# Editing a minibinder against a Nudix hydrolase domain

Target, a Nudix hydrolase domain-containing protein from Streptosporangiaceae: MTSTVTRTTARVLLADAQDRILLFRFPAPEHWTAAHFWVTPGGGVDDGESLPAAAARELGEEIGLDVPEALLGPVVAWTSGPAELGEDLVEAVDWFFFLRVEAHTVDGSRQEELERSQISAHRWWTLDELARTDEEVFPVDLPRLLPGLFAGDVPAEPVRLPWRRGG

Starting design, an 84-residue minibinder: DLEAQLQEIKAKAKAMDNYFKRKIRAVMEEMEEVAKSGGDDSPEELRKLSRHLDYLFFMMMIMQNLVEQKLEELEEEMEEEEEE

Here is the predicted structure of the unmutated complex.
Amino acid sequence: MTSTVTRTTARVLLADAQDRILLFRFPAPEHWTAAHFWVTPGGGVDDGESLPAAAARELGEEIGLDVPEALLGPVVAWTSGPAELGEDLVEAVDWFFFLRVEAHTVDGSRQEELERSQISAHRWWTLDELARTDEEVFPVDLPRLLPGLFAGDVPAEPVRLPWRRGG
Amino acid sequence: DLEAQLQEIKAKAKAMDNYFKRKIRAVMEEMEEVAKSGGDDSPEELRKLSRHLDYLFFMMMIMQNLVEQKLEELEEEMEEEEEE
Repeated sequence: MTSTVTRTTARVLLADAQDRILLFRFPAPEHWTAAHFWVTPGGGVDDGESLPAAAARELGEEIGLDVPEALLGPVVAWTSGPAELGEDLVEAVDWFFFLRVEAHTVDGSRQEELERSQISAHRWWTLDELARTDEEVFPVDLPRLLPGLFAGDVPAEPVRLPWRRGG
Repeated sequence: DLEAQLQEIKAKAKAMDNYFKRKIRAVMEEMEEVAKSGGDDSPEELRKLSRHLDYLFFMMMIMQNLVEQKLEELEEEMEEEEEE
């Protein structure tokens, strides 16, 4: 029995032919100062599930995009941060794949009830929009990461993204 | 003013922490009940509840990140004003 619990997600930096990435908007709880924030498609990795399997599953469920795991390629980035839950420490680890498609219309019909209730919008963001926005976007530091990926440069090792801005 | 903003963020952070703890506890209790029942649908129900728990942890961690970032920004602003 360990005193630290790791929660792992598999997420996708999904780009279209215009070098925009897809983000989902989630509402903040009513006592938070920001009204919402934006995150990549993805979610928790099931027991016994590989990272690429989880990423592919989430694309199918969240946006109706069915891709074989092999098309996801290697993990290109990751981030981690701690949190406390009662007496336990929780370490969150988010793993990011990069996938380019020509175009895709989000089809939310396969989203589970929880996702349908929480996702309030989706948007394809340009690099300029990501660099200029005052909105809360996770993961942080996308404007630094994305130009290389858009150019087809896959990192030799996954890039660690900051857990917080400036960090 | 900055001190008032700091106290407001701290109060919101506490409220948010309590909100997620309550929700997480409720899901965990439901998982225990489903596991005890042992019905034919229990594995699928447990999987759905586990994904709900993953969502709650993800949201909690995102919100903790936002709170920490805002607190750091306010503390830096307060330090700058004190130096004047």

The binder meets the target mainly through its second helix. One end of this helix faces a charged area that includes target R7, D46, E61 and E112. The middle crosses hydrophobic target residues such as F26, F37 and F138, and the other end reaches target R164 and R165. The binder's first helix leans against target P29, H31, T33 and L85.

All structures and binding outcomes here come from computation, and none has been measured. Each variant is made from the template, meaning the best design so far, and compared with it.

## Y55D

Briefly, what does Y55D do to predicted binding?

Prediction: It impairs it. In the template, Y55 on helix 2 rests against target F26, L114 and Q118 and hydrogen-bonds to Q118. The variant cannot be placed reliably on the target. A short, negatively charged aspartate probably covers this largely nonpolar patch poorly. The template keeps Y55.

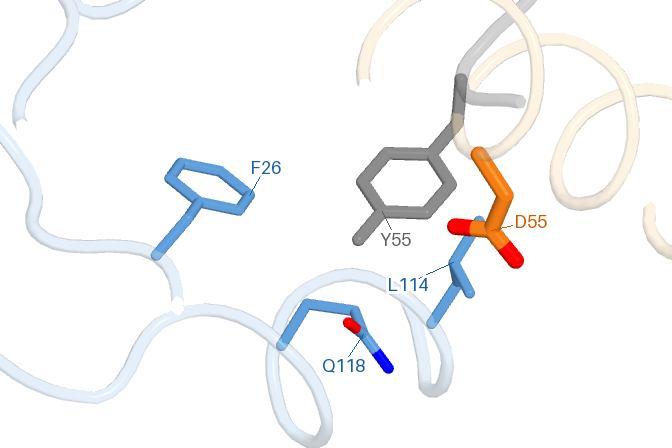
Y55D laid onto the template's pose beside target F26, L114 and Q118, with the old side chain gray, the new one orange and target residues blue. In every panel, a dashed line is a polar contact in that particular model; the text follows the consensus of the predictions, so the two can differ.

## Y55S and I62V

Would swapping the template for the Y55S, I62V variant improve modelled binding?

Prediction: No, it is a setback. Serine removes the ring that meets target F26, L114 and Q118, while valine shortens the side chain lying against target F37 and F138. No dependable pose emerges. Lost hydrophobic surface is a plausible cause, but either edit could be responsible, and neither is kept.

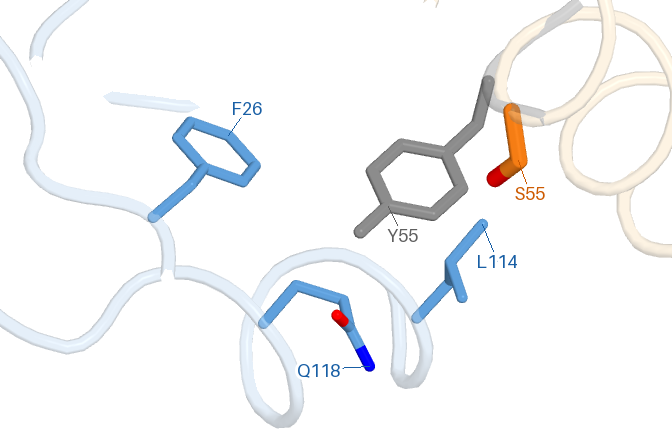
Y55S overlaid on the template's pose, with target F26, L114 and Q118.

## F57Y, F58M and E72D

Would F57Y, F58M and E72D together help or hurt the computed interaction?

Prediction: They help. Binder Y57 retains the phenylalanine's contacts with target R7 and V90 and also reaches L85. The flexible methionine at 58 trades target R11 and V39 for F26, an aromatic partner that suits a sulfur-containing chain. Binder D72 preserves the salt bridge to target R164.

Elsewhere, binder R51 loses its salt bridge to target E112. The gain cannot be assigned to any single edit, and all three enter the template.

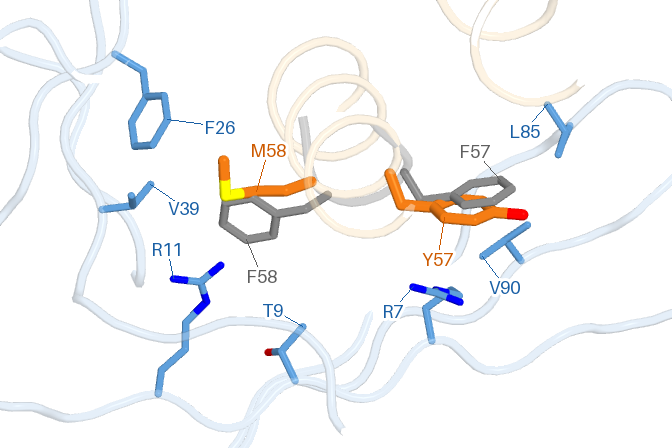
F57Y and F58M among target R7, R11, F26, V39, L85 and V90.

## L66M, V67A and E68Q

After L66M, V67A and E68Q, how well is this binder expected to bind?

Prediction: Probably about as well as before. Methionine at 66 meets target W32, E136 and F138, just as leucine does. Alanine at 67 still touches target W32, and glutamine at 68 stays against target R164. Binder K12 also picks up target W32. Each edited position keeps its partners, which may explain the even result. The template is unchanged.

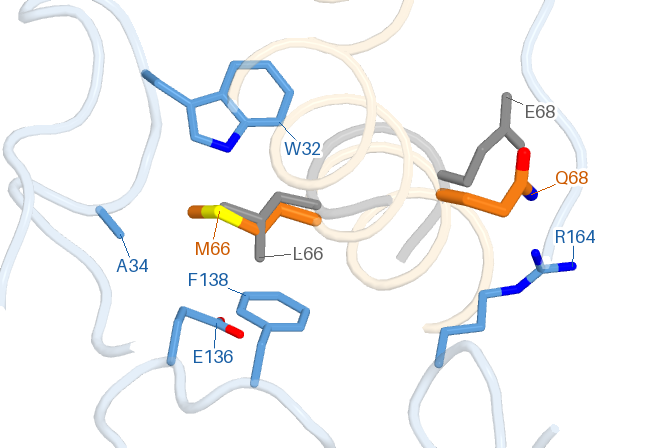
L66M and E68Q with target W32, A34, E136, F138 and R164.

## M60Q

Consider M60Q. Does it raise, lower or preserve predicted binding?

Prediction: It lowers it. Binder M60 makes a hydrophobic contact with target L85, and glutamine puts a polar amide in its place. The variant's position on the target is uncertain, so its contacts cannot explain the loss. The edit is not adopted.

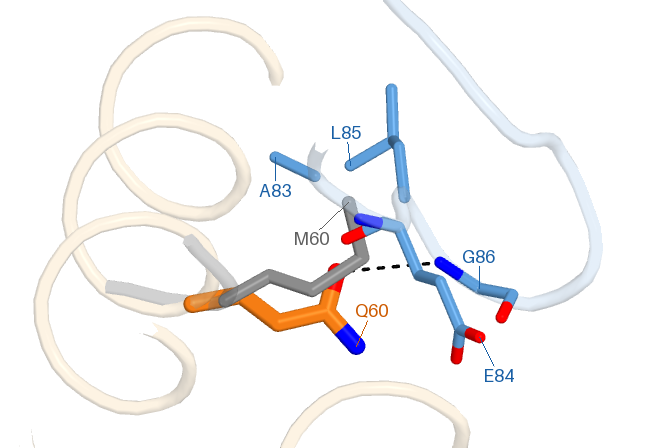
M60Q beside target A83, E84, L85 and G86.

## N65L

In brief, how does N65L affect modelled binding?

Prediction: It improves it. Binder N65 lies against target F138 and R164 and hydrogen-bonds to the backbone of W163. Leucine gives up that bond but nestles against all three residues. A nonpolar side chain seems to be worth more than the hydrogen bond in these aromatic surroundings. L65 joins the template.

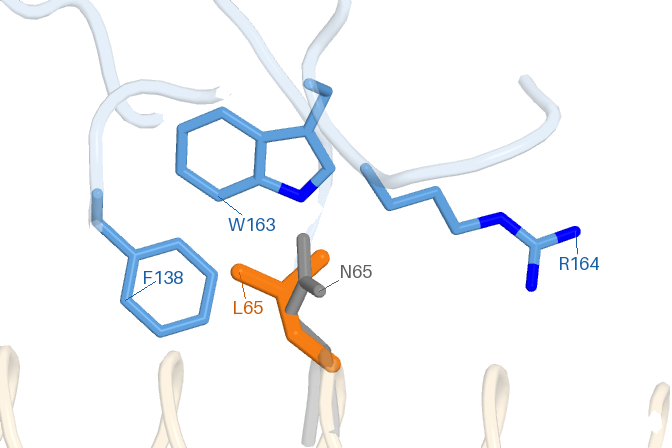
N65L with target F138, W163 and R164.

## F20M

Would replacing the template with the F20M variant improve predicted binding?

Prediction: No, it is a lateral change. F20, on binder helix 1, touches target P29, whereas methionine finds no lasting partner. Binder M16, Y57 and M61 also lose contact with target W32, L85 and A83, respectively. The contacts do not explain why these losses cost so little. The template retains F20.

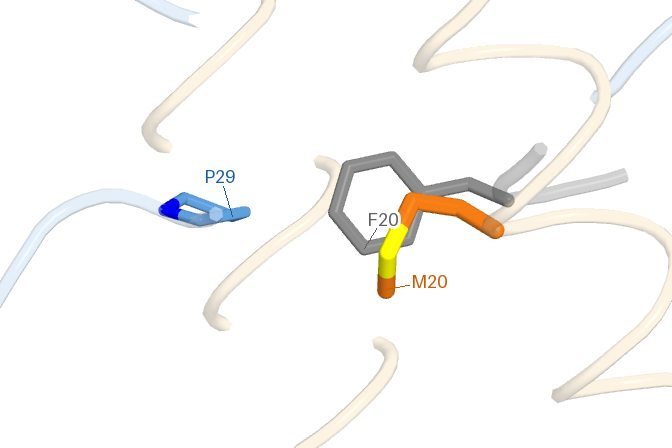
F20M next to target P29.

## D54S and M59A

Would D54S with M59A help or hurt the modelled interaction?

Prediction: They hurt it badly. Binder D54 forms a salt bridge and a backbone hydrogen bond with target R7, and also bonds to the backbone of target G44. Binder M59 sits against target P29 and F37.

The variant has no trustworthy bound arrangement. Serine cannot supply the charge and alanine lacks methionine's reach, so either loss, or both, could account for the drop. Both edits are discarded.

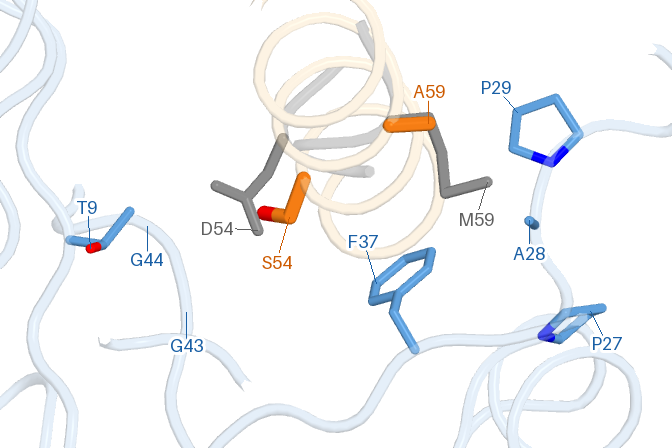
D54S and M59A with target residues including P29, F37, G43 and G44.

## M16K, R25Q and I62E

With M16K, R25Q and I62E in place, how well is the binder expected to bind?

Prediction: Probably far less well than before. In the template, M16 touches target W32, R25 has no consistent partner, and I62 rests on target F37 and F138. The variant cannot be positioned with confidence. Burying glutamate's charge against aromatic rings is a likely penalty, although the helix 1 edits may contribute. The template stands.

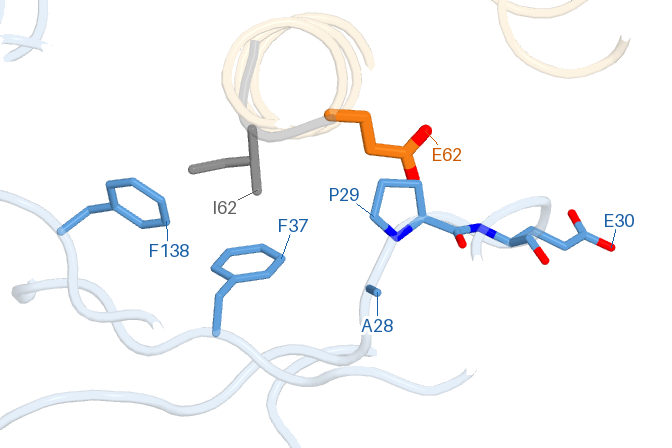
I62E superimposed on the template's pose, near target A28, P29, E30, F37 and F138.

## Y57V

Consider Y57V. Is computed binding raised, lowered or preserved?

Prediction: It is lowered sharply. Binder Y57 spans target R7 and L85, and with valine no reliable pose is found. Both phenylalanine and tyrosine reach target R7 from this position, which suggests that a large aromatic side chain matters. Valine is shorter, and its branching also suits a helix less well. Y57 stays.

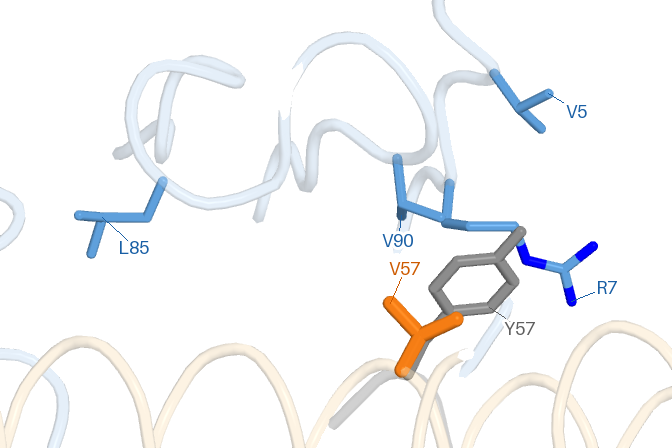
Y57V with target V5, R7, L85 and V90.

## H52R

Briefly, what is the effect of H52R on predicted binding?

Prediction: It improves it. Histidine touches target L114, and arginine keeps that contact while adding a salt bridge to target E112. Its length and positive charge probably suit this acidic edge of the site. Meanwhile, binder M16 shifts from target W32 to E30, and binder L66 gains target T33. R52 is carried forward.

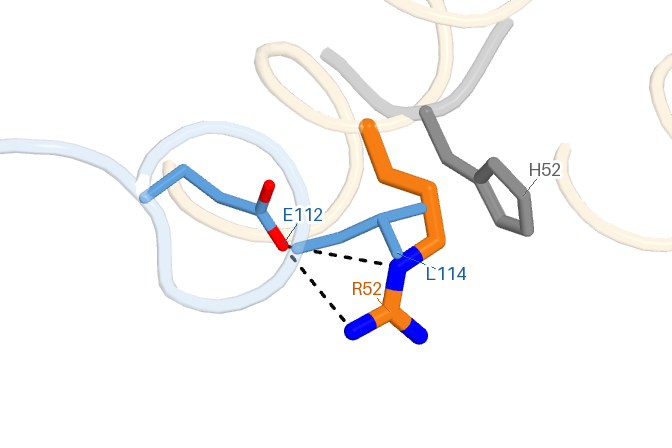
H52R beside target E112 and L114.

## M60Q on the current template

Would exchanging the present template for its M60Q variant improve modelled binding?

Prediction: Yes, it is an improvement. Glutamine maintains methionine's contact with target L85, and its amide hydrogen-bonds to the backbone of target E84 and G86. On helix 1, binder K21 leaves target L85 for a salt bridge with E84 and contact with E87, while binder I24 reaches target G86.

The same edit is unfavorable before N65L and H52R are present. Those changes may steady the helix enough for the amide to find its partners, though this is only an inference. Q60 becomes part of the template.

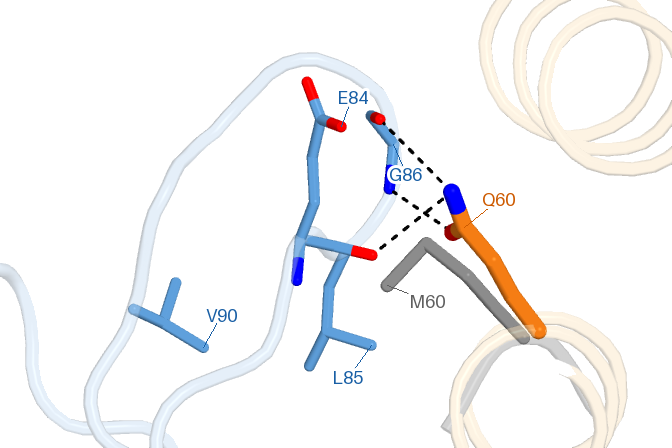
M60Q with target E84, L85, G86 and V90.

## Y55L and M63F

Would Y55L and M63F help or hurt the predicted interaction?

Prediction: They help. Leucine at 55 covers the same target residues as tyrosine, namely F26, L114, E115 and Q118, so a ring appears unnecessary there. At 63, methionine touches only target P29, while phenylalanine extends along that loop to E30 and W32.

Binder K21 and K70 gain target G86 and W32, respectively, and binder M59 loses target P29. Broader coverage of the loop may be the advantage, but the edits are not tested separately. The template takes both.

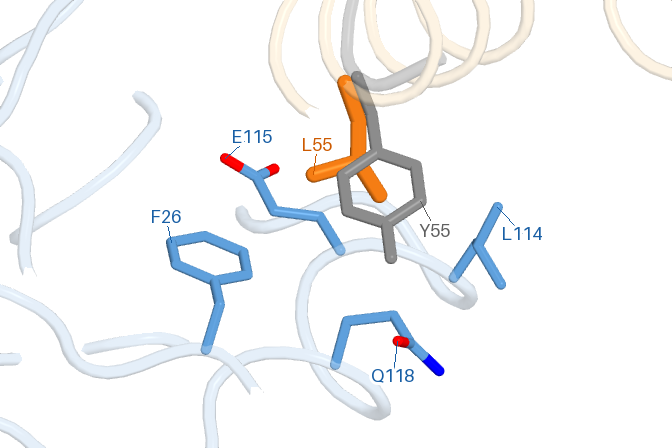
Y55L against target F26, L114, E115 and Q118.

## Q69L

After Q69L, how well is this design expected to bind?

Prediction: Probably about as well as the template. Binder Q69 lies along target R165 and hydrogen-bonds to its backbone and to target E136. Leucine forfeits those bonds and leans on target R164 and R165. Added packing may offset the lost polar contacts. The template keeps Q69.

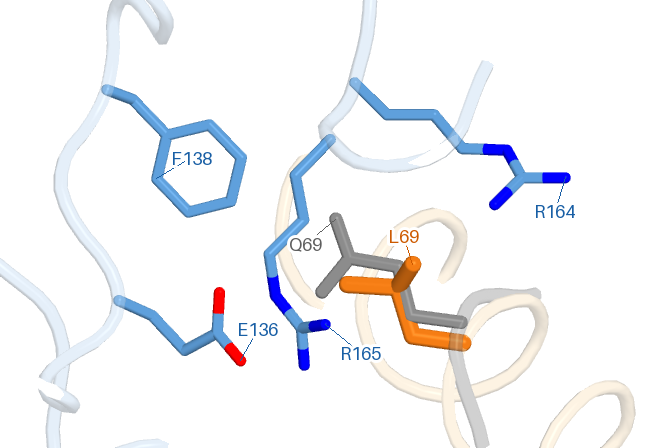
Q69L near target E136, F138, R164 and R165.

## L66M

Consider L66M alone. Does it raise, lower or preserve modelled binding?

Prediction: It preserves it. Both side chains touch target E136 and F138, but methionine exchanges target T33 and A34 for F37. Binder M59 and I62 gain contacts, while binder K21 and F63 lose some and binder R51 drops its salt bridge to target E62. These shifts appear to balance out, and L66 remains.

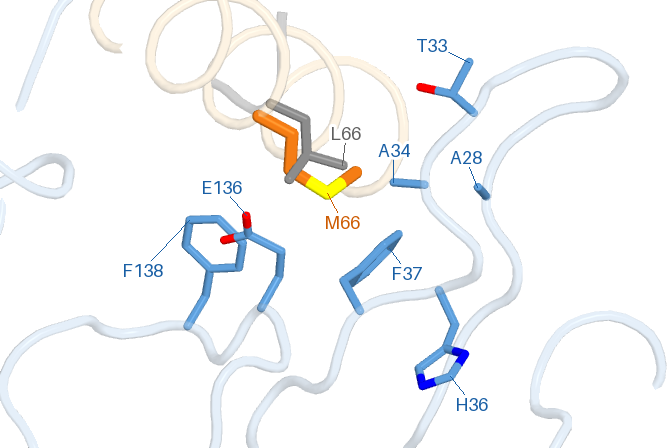
L66M among target T33, A34, F37, E136 and F138.

## K23Q, L66M and E68Q

In short, what do K23Q, L66M and E68Q do to computed binding?

Prediction: They have no clear effect. Binder position 23 makes no steady contact as either lysine or glutamine. Methionine at 66 keeps target E136 and F138 and swaps T33 and A34 for W32 and F37. Glutamine at 68 loses the salt bridge to target R164 but still lies against it, suggesting that this charge pair is dispensable. None of these edits is retained.

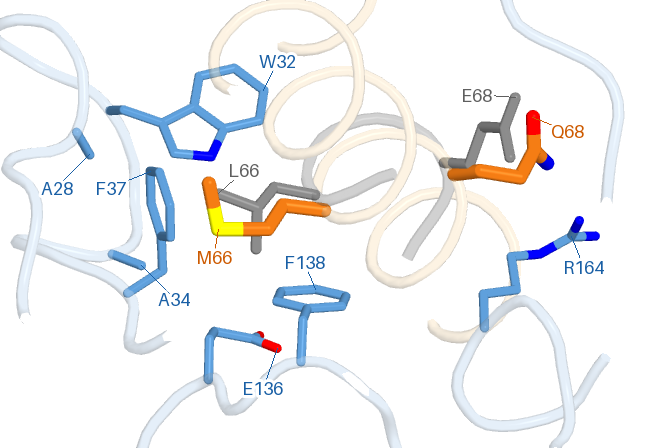
L66M and E68Q with target W32, A34, F37, E136, F138 and R164.

## L55W and I62F

Would swapping the template for the L55W, I62F variant improve predicted binding?

Prediction: No, it is a step back. Tryptophan at 55 meets target F26, L114, E115 and Q118, as leucine does. Phenylalanine at 62 keeps target F37 and F138 and adds R11 and V39.

Binder L66 gains target F37, but binder M16, R51 and M58 lose target E30, E62 and F37, respectively. The extra bulk may displace neighboring contacts, although neither edit can be singled out. The template keeps L55 and I62.

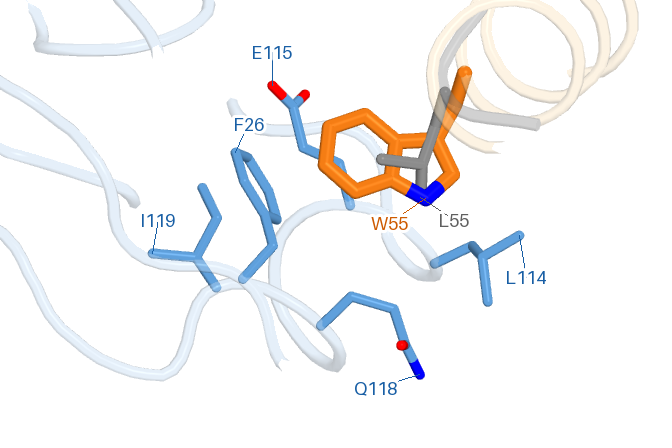
L55W with target F26, L114, E115, Q118 and I119.

## The resulting design

The best design overall carries H52R, Y55L, F57Y, F58M, M60Q, M63F, N65L and E72D. It is predicted to bind far better than the starting design, and its interface is modelled with confidence.

Final sequence: DLEAQLQEIKAKAKAMDNYFKRKIRAVMEEMEEVAKSGGDDSPEELRKLSRRLDLLYMMQMIFQLLVEQKLDELEEEMEEEEEE

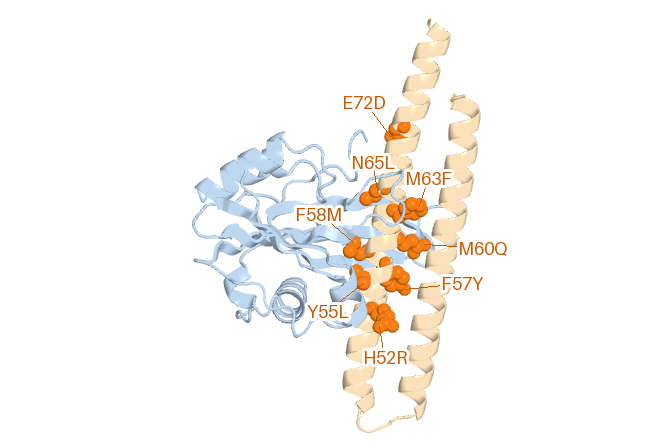
The whole final complex, with the target pale blue, the binder pale orange and the side chains that differ from the start shown as orange spheres.

## What this target wants from a binder

The predictions favor a hydrophobic face on helix 2 with side chains of well-matched size. They support an aromatic residue at binder position 57 against target R7 and L85, and leucine at 65 against target F138 and W163. Binder L55, M58, I62 and F63 complete this face, although the evidence for them comes mostly from combined edits.

Around that core, the predictions favor polar groups with specific partners: arginine at 52 for target E112 and, less certainly, aspartate at 54 for target R7 and G44. Glutamine at 60 suits the backbone of target E84 and G86, but helps only in the template that already has R52 and L65. Binder positions 20, 23 and 66 to 69 tolerate the edits tried, without a predicted gain.

The clearest edit to avoid is valine at 57. The predictions also disfavor aspartate at 55, the pairing of D54S with M59A, the combination that puts glutamate at 62, and shrinking or enlarging positions 55 and 62 together.